# Antibody Fv mutations against a Zn-dependent protease

The target was a Zn-dependent protease with an MMP-like domain.

Target sequence: MPVRMSDDDFDGLVSDALDTIPAELTDAIDNVVILVEAHNPEAPDILGLYHGVALTSRDHDYGGFLPDTITIYREPILAMCHSREQVVHEVAVTVIHEIAHHFGIDDAWLHANGWG

Starting Fv, with heavy (HC) and light (LC) chains each numbered sequentially: VH: EVQLVESGGGLVQPGGSLRLSCAASGFGKFESIINWVRQAPGKGLEWVGEIRINTYGDTTHYAESVKGRFTISRDDSKNSLYLQMNSLKTEDTAVYYCARTLMIILEDGGERLYMNPWGQGTTVTVSS VL: DIVMTQTPLSLSVTPGQPASISCKSSQSLLYSEGHTRFNWVLQKPGQSPQRLIYEVSNRASGVPDRFSGSGSGTDFTLKISRVEAEDVGVYYCMQQLTLTTFGQGTKLEIK

None of these binders was made or assayed; all structures and binding effects were computed predictions.

## Candidate 1: LC Tyr31 to Asp

LC Tyr31, in CDR-L1, had no stable contact with the target. In the predictions, changing it to Asp seemed to help greatly, and the mutation was carried forward. Asp made no stable contact either, although HC Tyr56 now rested against target Phe65. The contacts did not readily explain so large a gain.

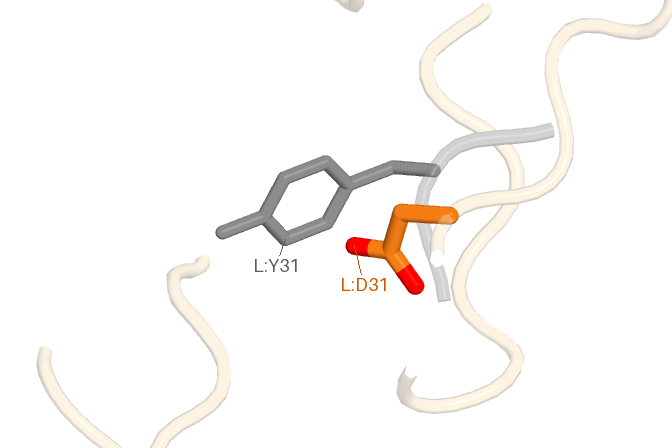
LC Tyr31 to Asp, with the old side chain gray and the new one orange; target residues, blue in close-ups, were too distant to draw. These views use one predicted model apiece and draw its polar contacts as dashes; some don't hold up in repeat predictions, and the text doesn't count them.

## Candidate 2: HC Glu31 to Trp and HC Ile53 to Arg

HC Glu31 (CDR-H1) lay against target Asn31 and Val33 and shared a backbone hydrogen bond with Val32, while HC Ile53 (CDR-H2) grazed target Asn31. The Trp/Arg variant was a weaker predicted binder than the best design so far and was dropped.

Trp kept the Val32 and Val33 contacts, and Arg formed a salt bridge with target Asp30. Elsewhere, some contacts appeared, but HC Tyr56, Ile104 and Tyr114 lost others. Those losses may have outweighed the new bridge, though neither mutation could be blamed alone.

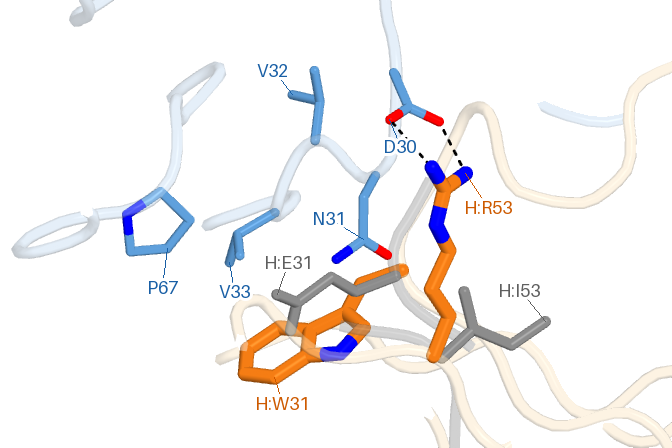
HC Glu31 to Trp and HC Ile53 to Arg, with target Asp30, Asn31, Val32 and Val33.

## Candidate 3: LC Ser61 to Asn

LC Ser61, in CDR-L2, lightly touched target Asp16. The binder bearing Asn was predicted to perform much like the best design so far, so Ser stayed. Asn fitted more closely against Asp16, while HC Thr55 lost its packing against target Pro67, perhaps an even trade.

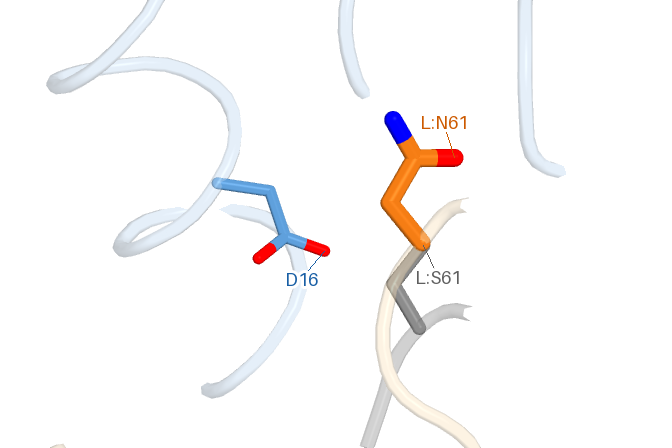
LC Ser61 to Asn, with target Asp16.

## Candidate 4: HC Leu106 to Tyr

HC Leu106, in CDR-H3, brushed target Asp11, Val36 and Arg74. The change to Tyr seemed to hurt predicted binding badly and was discarded. The variant could not be placed reliably on the target. Possibly the larger ring did not fit beside HC Ile105, whose backbone paired with a target strand.

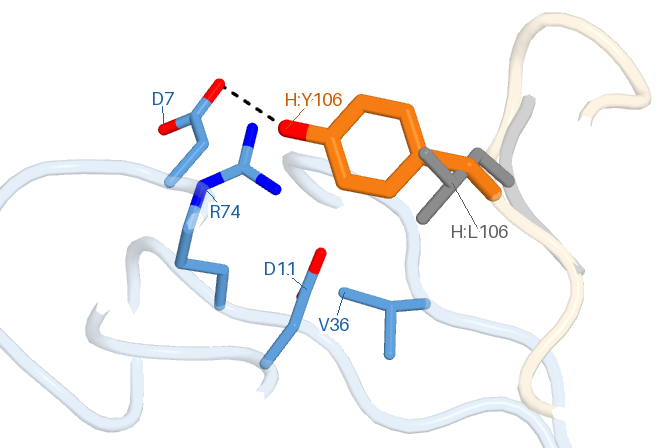
HC Leu106 to Tyr, with target Asp7, Asp11, Val36 and Arg74.

## Candidate 5: HC Phe30 to Thr

HC Phe30, in CDR-H1, nestled among target Leu18, Ile29, Val32 and Ile34. The Thr variant was predicted to bind far more weakly than the best design so far, and Phe remained. No dependable binding mode emerged. A small, polar side chain probably could not fill this hydrophobic patch.

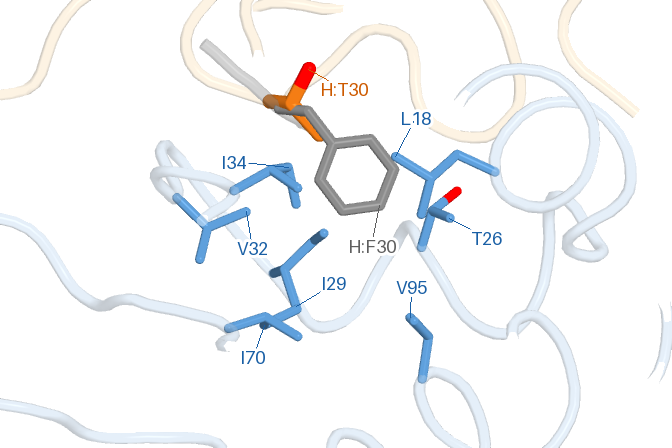
HC Phe30 to Thr, with target residues including Leu18, Ile29, Val32 and Ile34.

## Candidate 6: HC Arg112 to Tyr

HC Arg112, in CDR-H3, lay along Asp8 and Asp11 of a target helix and formed salt bridges with them. In the predictions, the binder bearing Tyr fell far short of the best design so far and was set aside. Its placement was uncertain, but removing a positive charge from this acidic surface was a likely cause.

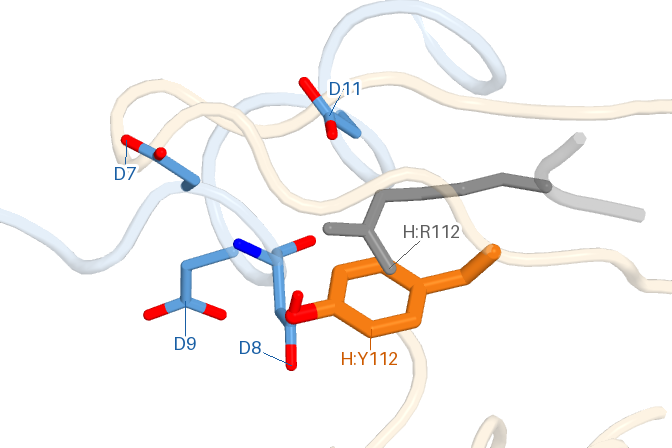
HC Arg112 to Tyr, overlaid on the earlier design's pose, with target Asp7, Asp8, Asp9 and Asp11.

## Candidate 7: HC Tyr114 to Phe

HC Tyr114, in CDR-H3, covered target Asp11, Gly12 and Ser15 and hydrogen-bonded to the backbone of Asp11 and Gly12. The change to Phe seemed to help predicted binding and was kept.

Phe preserved the packing without the hydrogen bonds. A partly buried hydroxyl must give up water, and its bonds here may not have repaid that cost.

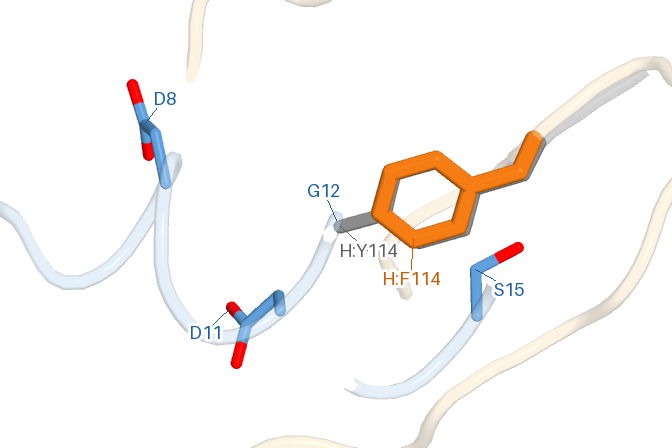
HC Tyr114 to Phe, with target Asp8, Asp11, Gly12 and Ser15.

## Candidate 8: HC Arg112 to Lys

HC Arg112 still paired with target Asp8 and Asp11. The Lys variant was about level with the best design so far in modelled binding, so Arg stayed. Lys no longer packed against Asp8 but retained the salt bridges. Taken with the Tyr result, this suggested that positive charge mattered more than exact shape.

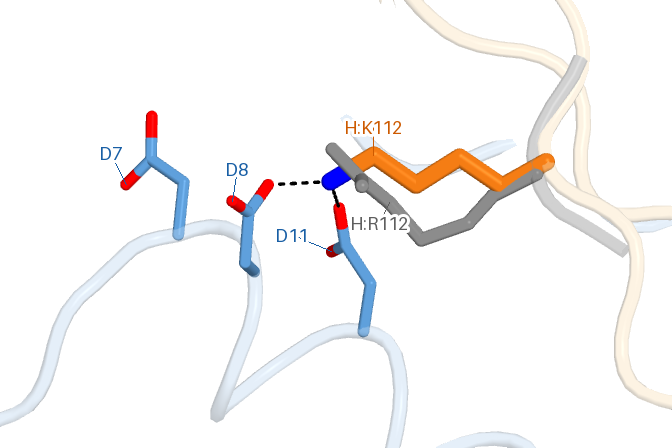
HC Arg112 to Lys, with target Asp7, Asp8 and Asp11.

## Candidate 9: HC Phe30 to Ser

HC Phe30 occupied the patch formed by target Leu18, Ile29, Val32 and Ile34. The binder bearing Ser was predicted to do far worse than the best design so far and was dropped.

Ser only skimmed Val32, and neighboring HC Lys29 lost its contacts with target Thr26, Ile29 and Val32. As with Thr, the loop had apparently lost a hydrophobic anchor.

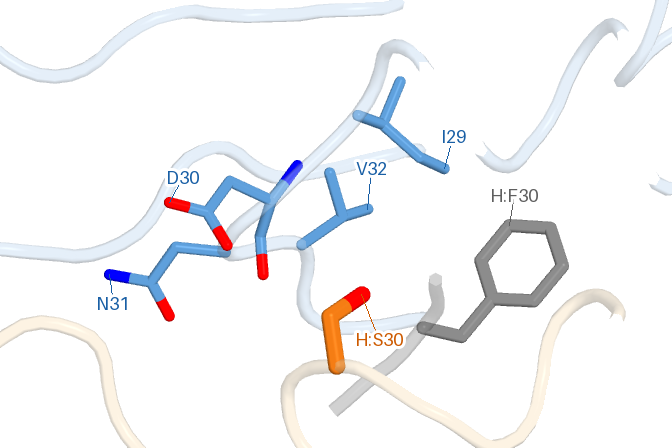
HC Phe30 to Ser, with the old binder overlaid on the new pose beside target Ile29, Asp30, Asn31 and Val32.

## Candidate 10: HC Tyr56 to Arg and HC Arg100 to Tyr

HC Tyr56 (CDR-H2) hydrogen-bonded to the backbone of target Phe65, and HC Arg100 (CDR-H3) formed a salt bridge with target Asp19. Swapping their residue types seemed to hurt predicted binding severely, and neither mutation was kept. The modelled complex was unreliable. Losing the Asp19 bridge was a plausible cause, but the mutations' effects could not be separated.

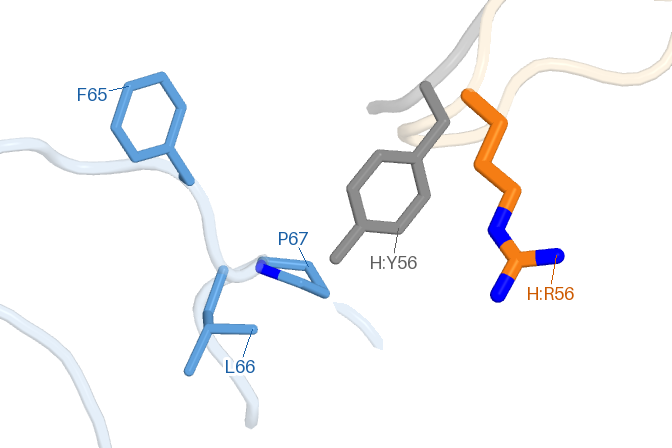
HC Tyr56 to Arg, overlaid on the earlier design's pose, with target Phe65, Leu66 and Pro67.

## Candidate 11: HC Phe114 to Gly

HC Phe114 lay across target Asp11, Gly12 and Ser15. The Gly variant was a far weaker predicted binder than the best design so far and was discarded. It found no convincing position on the target. Gly offered no side chain to cover the helix and may also have loosened CDR-H3.

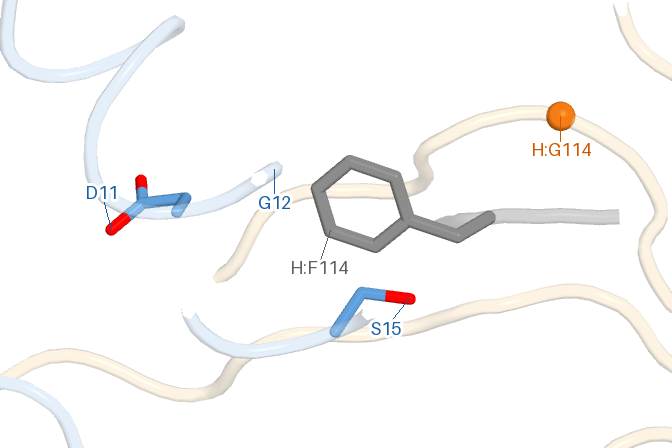
HC Phe114 to Gly, overlaid on the earlier design's pose, with target Asp11, Gly12 and Ser15.

## Candidate 12: HC Phe114 to His

The same HC Phe114, over target Asp11, Gly12 and Ser15, next became His. This binder greatly underperformed the best design so far in the predictions, so Phe stayed.

His retained only the Ser15 contact, and new contacts from HC Val2 and Ile104 did not compensate. Together, the variants suggested a need for a large, nonpolar ring, met best by Phe, less well by Tyr and poorly by His or Gly.

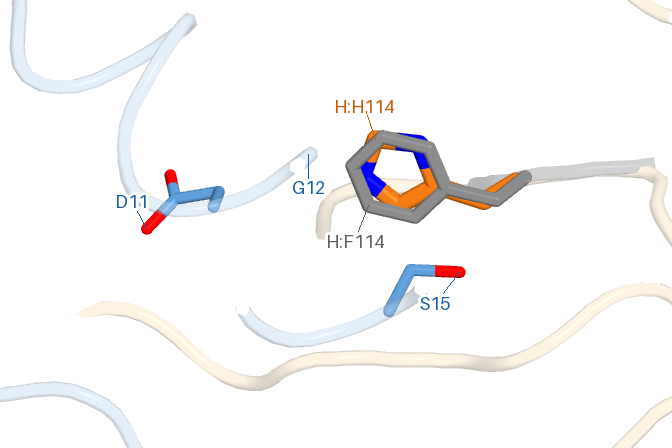
HC Phe114 to His, with target Asp11, Gly12 and Ser15.

## Candidate 13: HC Met103 to Ile

HC Met103, in CDR-H3, made only glancing contact with target Ile34. The change to Ile seemed to help computed binding and was carried forward. Ile touched that residue just as lightly, so contacts did not explain the gain. Its β-branched side chain may have favored an extended backbone alongside the target strand.

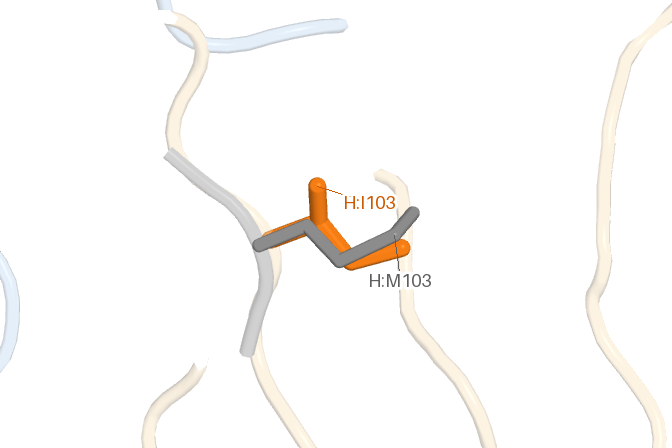
HC Met103 to Ile, with no target residue near enough to draw.

## Candidate 14: LC Thr100 to Ile

LC Thr100, in CDR-L3, made no lasting target contact. The Ile variant roughly matched the best design so far in predicted binding and was not adopted. Ile also stayed off the target, and new packing between HC Tyr56 and target Pro67 brought no evident benefit.

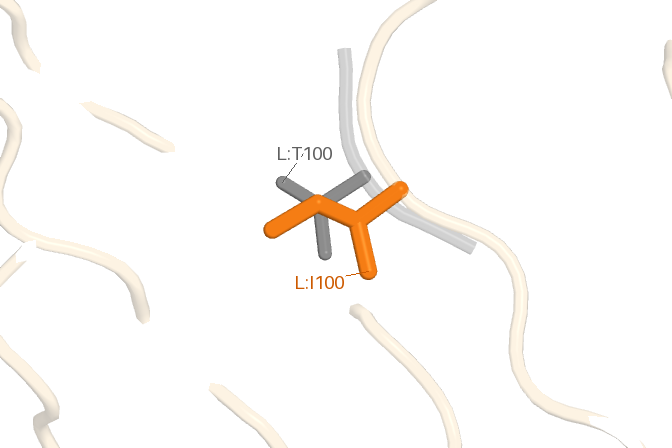
LC Thr100 to Ile, with no target residue within drawing range.

## Candidate 15: HC Gly110 to Ser

HC Gly110, in CDR-H3, had no consistent partner on the target. The binder bearing Ser performed like the best design so far in the predictions, and Gly remained. Ser found no partner either. HC Tyr56 gained contact with target Pro67 while HC Glu107 lost its backbone hydrogen bond to target Val36, shifts that may have cancelled.

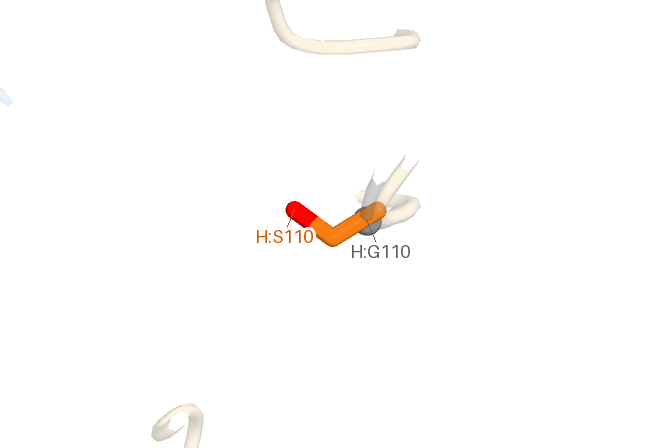
HC Gly110 to Ser, with no target residue close enough to show.

## Candidate 16: HC Ser32 to Arg and HC Asn54 to Phe

HC Ser32 (CDR-H1) lacked a stable target contact, and HC Asn54 (CDR-H2) just reached target Asn31. The changes to Arg and Phe together seemed to help predicted binding, and both were kept.

Arg hydrogen-bonded to Asn31, which Phe merely grazed. HC Tyr56 replaced HC Thr55 against target Pro67, LC Asn58 gained a hydrogen bond to target Asp8, and HC Lys29 lost its packing against target Thr26 and Ile29. The new bonds may have contributed, but neither mutation could be credited alone.

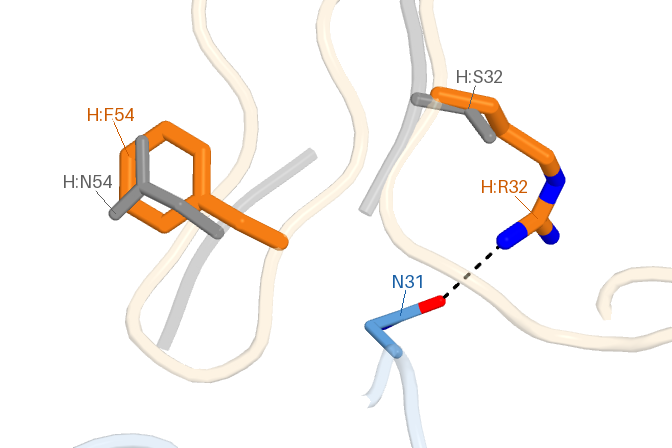
HC Ser32 to Arg and HC Asn54 to Phe, with target Asn31.

## The final design and what the target wanted

Candidate 16 was the best overall, with a confidently modelled interface and far better predicted binding than the start. It carried LC Tyr31 to Asp and the HC mutations Ser32 to Arg, Asn54 to Phe, Met103 to Ile and Tyr114 to Phe.

Final Fv: VH: EVQLVESGGGLVQPGGSLRLSCAASGFGKFERIINWVRQAPGKGLEWVGEIRIFTYGDTTHYAESVKGRFTISRDDSKNSLYLQMNSLKTEDTAVYYCARTLIIILEDGGERLFMNPWGQGTTVTVSS VL: DIVMTQTPLSLSVTPGQPASISCKSSQSLLDSEGHTRFNWVLQKPGQSPQRLIYEVSNRASGVPDRFSGSGSGTDFTLKISRVEAEDVGVYYCMQQLTLTTFGQGTKLEIK

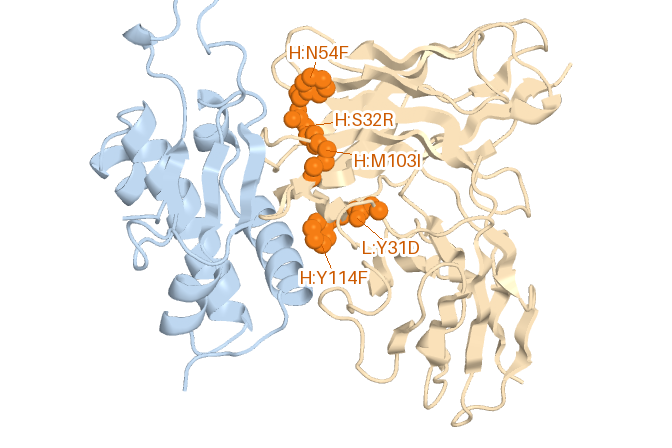
The whole final complex, with the target pale blue, the binder pale orange and side chains differing from the start as orange spheres.

The predictions favored large, nonpolar rings at HC 30, in the target's hydrophobic patch around Leu18, Ile29 and Ile34, and at HC 114, over the target helix at Gly12. They also favored a positive charge at HC 112, either Arg or Lys, facing target Asp8 and Asp11. HC Arg100 and LC Arg51 extended this charge pairing to target Asp19 and Asp16, respectively, though neither was varied alone.

The modelled interface also rested on backbone hydrogen bonds from HC Lys29, Glu31, Ile105 and Glu107 to the target's Asn31 to Val36 stretch. HC Leu102, Ile104 and Ile105 supplied aliphatic packing, and HC Tyr56 covered the target's Gly64 to Pro67 loop.

The predictions argued against small or polar replacements for the Phe anchors, loss of charge at HC 112 and a bulky ring at HC 106. They preferred Asp at LC 31 and Ile at HC 103 despite little or no direct contact, so positions beyond the main contacts also deserved attention.